Student: The target is the flagellar export chaperone FliS from Campylobacterales: MTTEELLKQQQATDEENNSAVQAYKRNNLHIESKIKLVEALYEGILRFNSNLIKAIEENDVEAKVEWANKSSSIFIELMNALDMDSEGTIAQYLQGLYSQQLQYLFEANRDNDIEKVELVNKVVRGLLEAWREVAFEQK

The starting minibinder is: MDAWIREHAKTMFLLYIAYREARREGSPEARAKAARIEEYMAEGLPDFEAYLRTGEPPPPRPLDDL

Computed backbone of the complex, before any changes:
């Protein structure tokens, strides 16, 4: 349920906003595929953040900005998928949490602060593991 | 891996599942349960933010009432 709810949030805010087509595609998605989509988004953040850390260490400003933007874009996609009007408590929780991560990434980029990137990673790893545990228990 | 973050997020995901089930049922008892879950979850983000700021796990809050 929680896994499927997060996947619905992701689908509902598709950047093209073609809701009828996306709802049809979501209805045809295998439940295991929906779970793996959210996992892939979290894993993508971790990969982009690894490259962000390398760019900071190498003083490569252009790469730093690029990787920070890519990581932030995944959080923005996750936030845009949230249905604040109909899914109250979990949507409010995740919206606030993702927004805080965006603020940390902004600060890390501004200040070359690797510790802030590692803080984002700590949060995302915890979310990923919690997601996997809940998905396992619902099977 | 940070155990507090994992367990806190897991609790919030499981509470949301229980919340949706209670709302779907709709009985007076289920509505009261959903309201208690909402109250519990309202402190979820403040607890998370405090933990990230201080490194100190907040005191556990009991789930028995839910």
């Amino acid at each position: 349920m929680t896994t499927e709810e997060l996947l619905k949030q992701q689908q509902a805010t598709d950047e093209e906003n073609n809701s009828a087509v996306q709802a049809y595609k979501r209805n045809n998605l295998h439940i295991e595929s929906k779970i793996k989509l959210v996992e892939a988004l979290y894993e993508g953040i971790l990969r982009f953040n690894s490259n962000l850390i390398k760019a900071i260490e190498e003083n490569d400003v252009e790469a730093k900005v690029e990787w920070a933007n890519k990581s932030s874009s995944i959080f923005i996609e996750l936030m845009n998928a949230l249905d604040m009007d109909s899914e109250g408590t979990i949507a409010q929780y995740l919206q606030g949490l993702y927004s805080q991560q965006l603020q940390y990434l902004f600060e890390a980029n501004r200040d070359n602060d690797i510790e802030k990137v590692e803080l984002v990673n700590k949060v995302v790893r915890g979310l990923l593991e919690a997601w996997r545990e809940v998905a396992f228990e619902q099977k | 891996m940070d155990a507090w973050i994992r367990e806190h997020a897991k609790t919030m995901f499981l509470l949301y599942i229980a919340y949706r089930e209670a709302r779907r049922e709709g009985s007076p008892e289920a509505r009261a349960k959903a309201a208690r879950i909402e109250e519990y979850m309202a402190e979820g983000l403040p607890d998370f933010e405090a933990y990230l700021r201080t490194g100190e796990p907040p005191p556990p809050r009991p789930l028995d009432d839910l």

Tutor: All structures and binding outcomes here are computational predictions, and none has been measured.

Student: What does M41→N do in the binder's second helix?

Tutor: It is predicted to destabilize the complex. Methionine rests against the target's T89 and I90, whereas asparagine only grazes them. Some contacts appear elsewhere, but the binder's F13 loses the target's I90 and its F48 loses Y93. A polar amide probably suits this partly greasy patch poorly, and M41 stays.

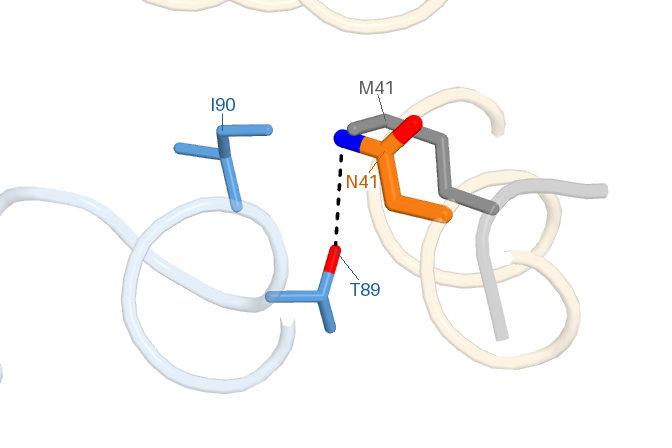
M41→N beside the target's T89 and I90, with the old side chain gray, the new one orange and target residues blue. These views use one predicted model apiece and draw its polar contacts as dashes; the text counts only contacts that most of the models share.

Student: And Y16→E, in the first helix?

Tutor: That is a predicted gain. Tyrosine lies against the target's E87 and I90. Glutamate gives up the E87 contact, keeps I90 and forms a hydrogen bond with T89. Its carboxylate is a good acceptor, so that bond may explain the benefit. Y16→E becomes part of the parent sequence.

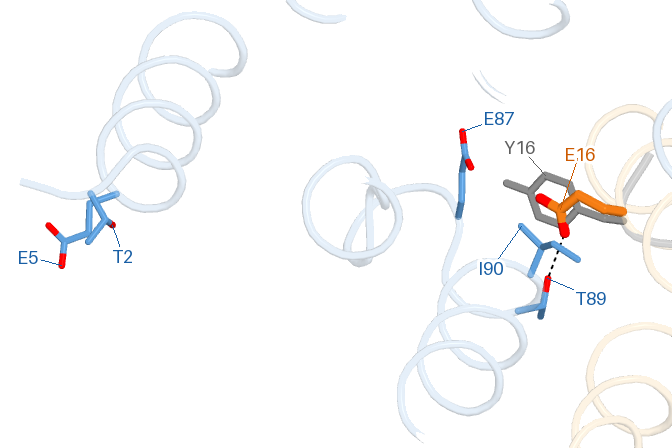
Y16→E with the target's T2, E5, E87, T89 and I90.

Student: How does L45→I fare in the second helix?

Tutor: Predicted binding is greatly reduced. Leucine nestles against the target's G96 and L97, but the mutant has no reliable docked arrangement. Isoleucine branches closer to the backbone, which may spoil the fit against the shallow surface a glycine offers. L45 remains.

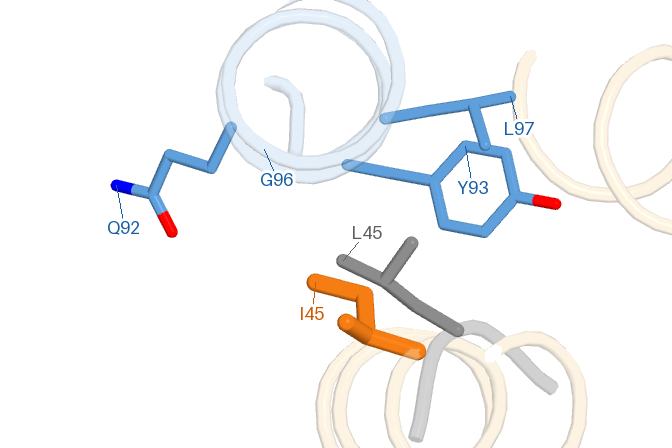
L45→I with the target's Q92, Y93, G96 and L97.

Student: What about E49→V, a turn further along?

Tutor: Predicted binding is essentially unchanged. Both side chains merely brush the target's Q100, so this position seems peripheral. Elsewhere, the binder's A9 and L52 pick up the target's L127 and L119, while its R6 stops leaning on E133. The mutation is not kept.

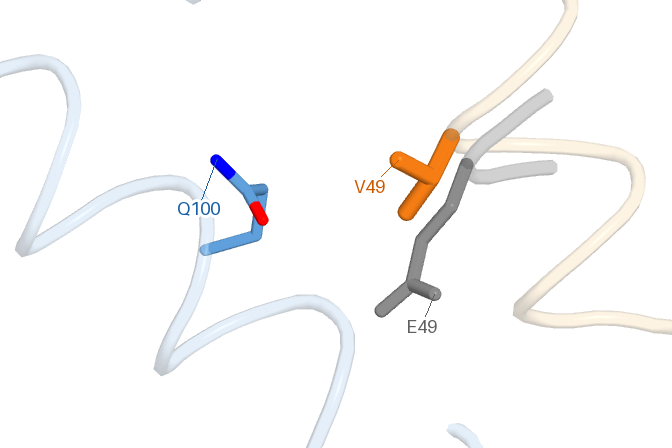
E49→V near the target's Q100.

Student: What happens with L14→P?

Tutor: The mutant underperforms badly in silico. Leucine touches the target's V134, and with proline the binder cannot be placed with confidence. Proline lacks a backbone amide hydrogen and tends to kink helices, so it probably disturbs the first helix, which carries much of the interface. Leucine stays.

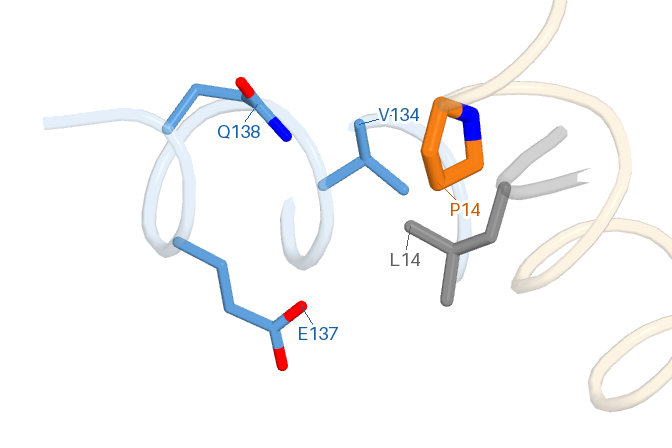
L14→P with the target's V134, E137 and Q138.

Student: And next door, F13→M?

Tutor: There is no clear predicted gain or loss. Phenylalanine sits among the target's I90, A130, W131 and V134, and methionine reaches all but I90. A flexible nonpolar chain apparently serves about as well as the ring. The parent sequence keeps F13.

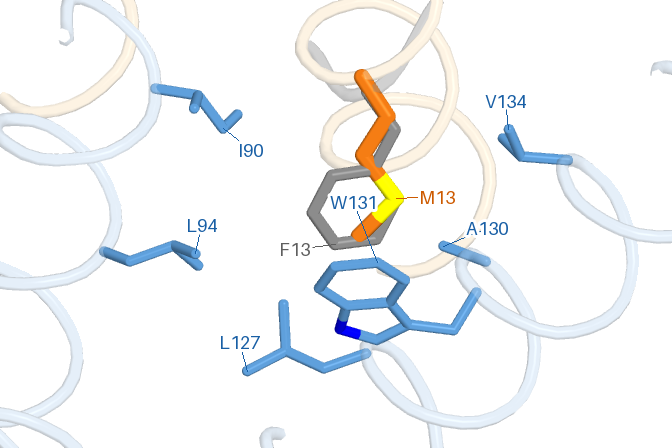
F13→M with the target's I90, L94, L127, A130, W131 and V134.

Student: What about F13→W?

Tutor: It is predicted to bind far more weakly. Tryptophan keeps phenylalanine's partners and also reaches the target's L94 and L127, so more contact need not mean a better fit. Since methionine is tolerated, the larger, rigid ring may crowd the pocket. F13 stays again.

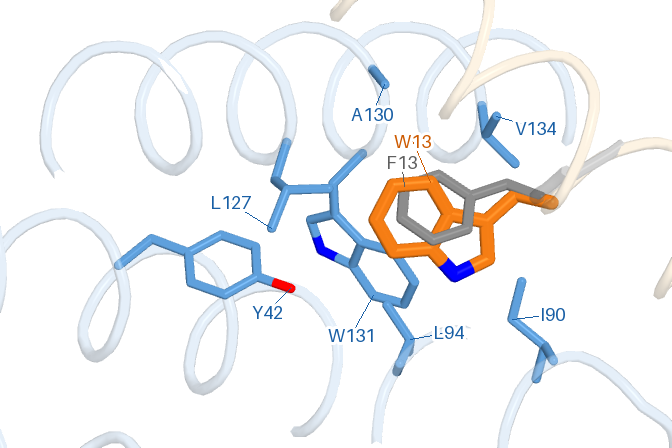
F13→W with the target's Y42, I90, L94, L127, A130, W131 and V134.

Student: How does Y19→T turn out, later in that helix?

Tutor: It brings a large predicted loss. Tyrosine only skims the target's T89, yet the mutant has no dependable binding orientation. So light a contact doesn't explain the result, though threonine's modest helix propensity might contribute. Y19 is retained.

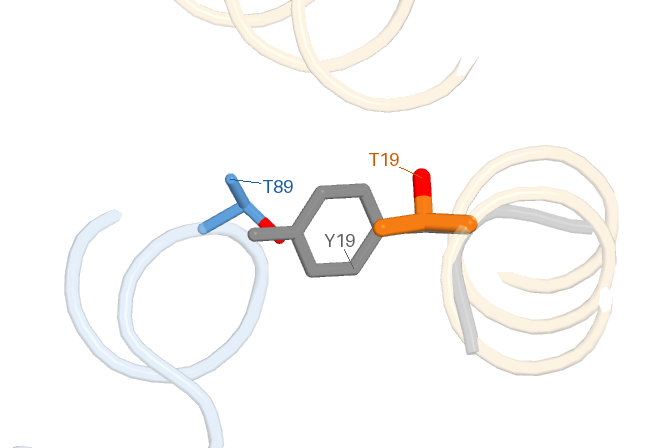
Y19→T laid onto the parent's pose, near the target's T89.

Student: And I5→L, near the start of that helix?

Tutor: This is predicted to destabilize the complex severely. Isoleucine fits against the target's K122, V123 and G126, while leucine leaves the binder's placement uncertain. As at position 45, the contact includes a target glycine, and branching pattern appears to matter more than greasiness alone. I5 stays.

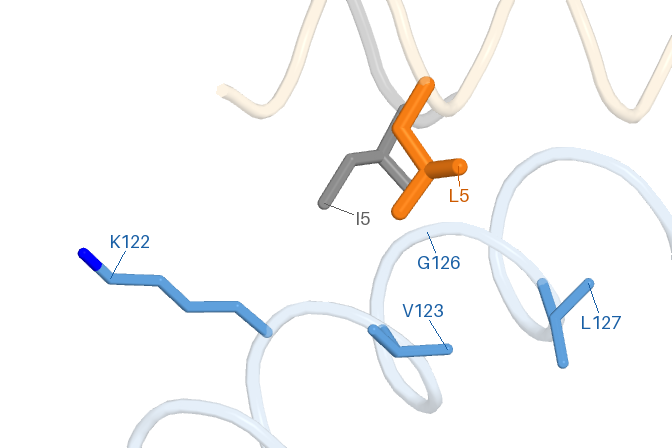
I5→L with the target's K122, V123, G126 and L127.

Student: What does M12→I do in the middle of that helix?

Tutor: The mutant is predicted to bind much more weakly. Both residues touch the target's Y93. The binder's A9 and L45 gain contacts, while its R6, H8 and F13 lose packing against the target's E133, Y93 and I90, respectively. A stiffer, branched side chain may shift how the helix sits, but these changes don't clearly account for so large a drop. M12 remains.

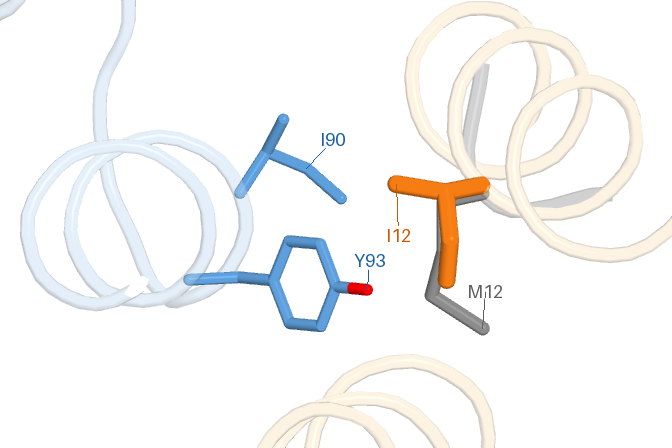
M12→I with the target's I90 and Y93.

Student: What about M1→V, in the binder's opening loop?

Tutor: It outperforms the parent sequence in silico. Methionine contacts the target's E129, and valine adds R125, plausibly by resting on the nonpolar stems of these charged side chains. The binder's A9 also meets the target's L127, though that happens in mutants with no benefit too. M1→V is carried forward alongside Y16→E.

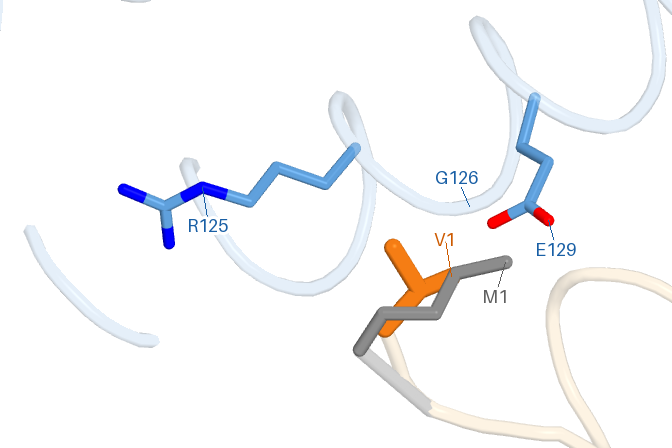
M1→V with the target's R125, G126 and E129.

Student: Does R53→E, in the second helix, change anything?

Tutor: Predicted binding stays about the same. Neither residue makes a lasting contact with the target, which is probably why reversing the charge matters so little. The parent sequence keeps R53.

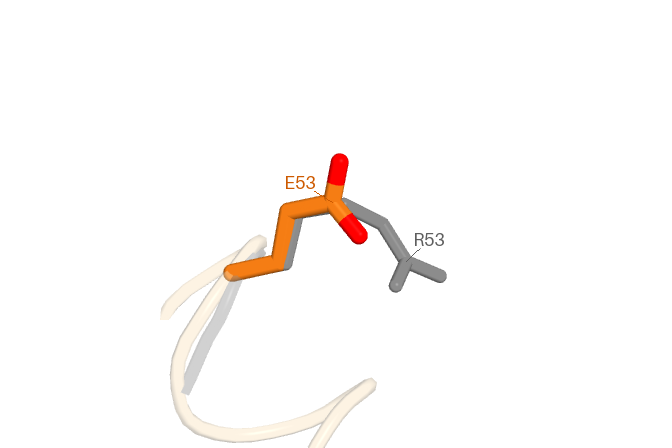
R53→E, with no target residue close enough to be drawn.

Student: And E7→Q, back in the first helix?

Tutor: The predicted effect is negligible. The binder's E7 lies near the target's similarly charged E133, whereas glutamine has no consistent partner. Removing the charge might be expected to help, but any repulsion seems minor. E7 stays.

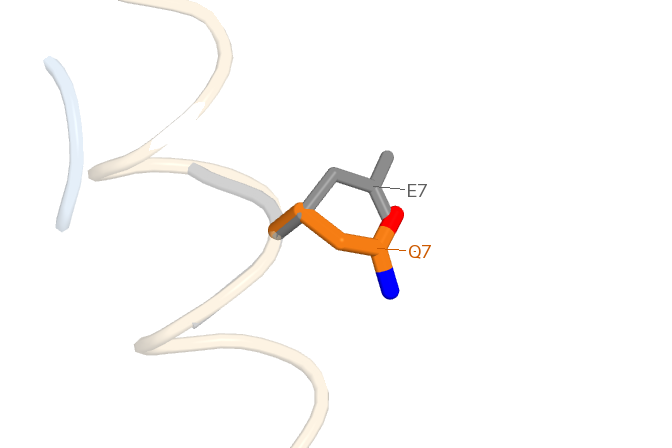
E7→Q, shown without target residues because none is near enough to draw.

Student: How does K10→N fare, a turn along?

Tutor: Predicted binding falls sharply. Lysine lies along the target's A130 and E133 and forms salt bridges with E133 and E137. Asparagine offers only a hydrogen bond to E133, and the binder's R6 also loses its packing there. This acidic patch seems to call for both reach and positive charge, so K10 remains.

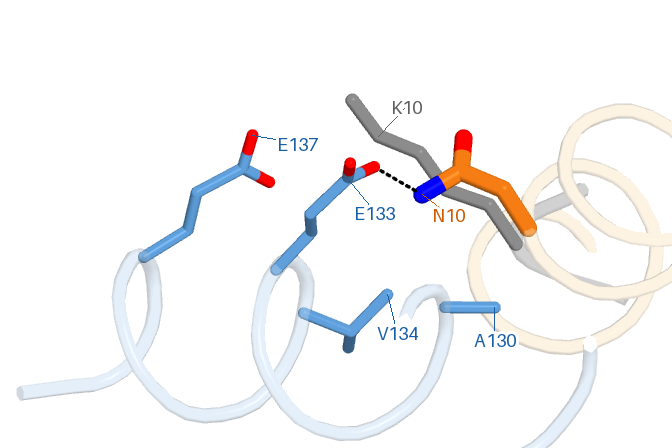
K10→N with the target's A130, E133, V134 and E137.

Student: What about its neighbor, A9→V?

Tutor: The mutant performs about like the parent sequence in silico. Alanine touches the target's L127, and valine adds A130. However, the binder's I5 loses the target's V123, and its H8 and F48 lose packing against Y93. These changes may offset each other, and A9 is kept.

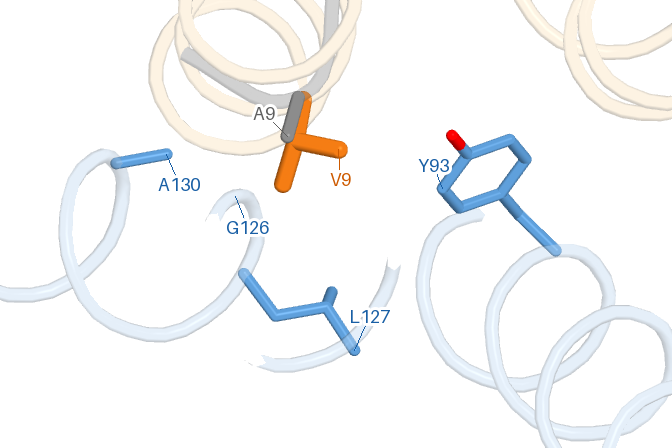
A9→V with the target's Y93, G126, L127 and A130.

Student: And M41→V?

Tutor: Predicted binding is effectively unchanged. Valine keeps the target's T89 and I90 and adds Y93, while the binder's F48 loses Y93 and its E16 loses a hydrogen bond to the backbone of the target's I90. Set beside asparagine, this suggests that nonpolar character matters more than length here. M41 stays.

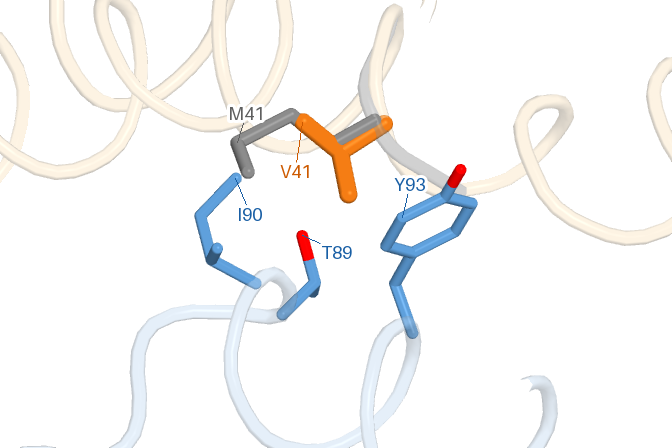
M41→V with the target's T89, I90 and Y93.

Student: Which design is best overall?

Tutor: The one combining M1→V and Y16→E. It is predicted to bind far more tightly than the starting design, with a confidently modelled interface.

Its sequence is: VDAWIREHAKTMFLLEIAYREARREGSPEARAKAARIEEYMAEGLPDFEAYLRTGEPPPPRPLDDL

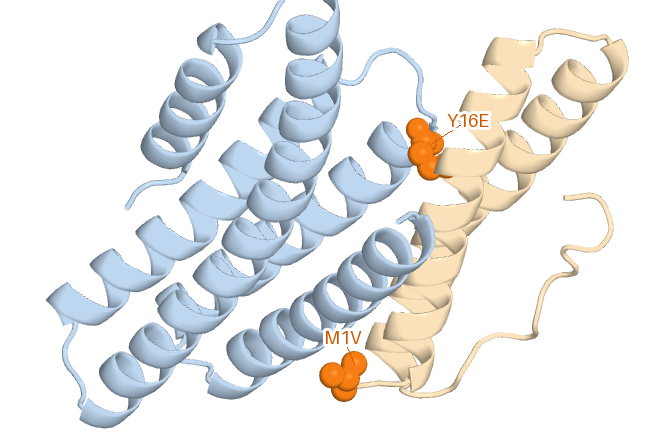
The whole final complex, with the target pale blue, the binder pale orange and the side chains that differ from the start as orange spheres.

Student: So what does this target want from a binder?

Tutor: The predictions favor a closely fitted nonpolar core. On the binder, that means isoleucine at 5 against the target's V123 and G126, methionine at 12 against Y93, and leucine at 45 against G96 and L97. Binder position 13 takes phenylalanine or methionine near the target's W131 and V134, and position 41 takes methionine or valine beside I90.

Around that core, they favor the binder's K10 for the target's E133 and E137, E16 for a hydrogen bond to T89, and V1 against R125 and E129. L14 and Y19 are worth keeping, while binder positions 7, 9, 49 and 53 tolerate the changes tried.

They disfavor proline at 14, tryptophan at 13, asparagine at 10 or 41, and threonine at 19. Even conservative-looking swaps at 5, 12 and 45 bring large predicted losses, so side-chain shape deserves as much care as chemistry.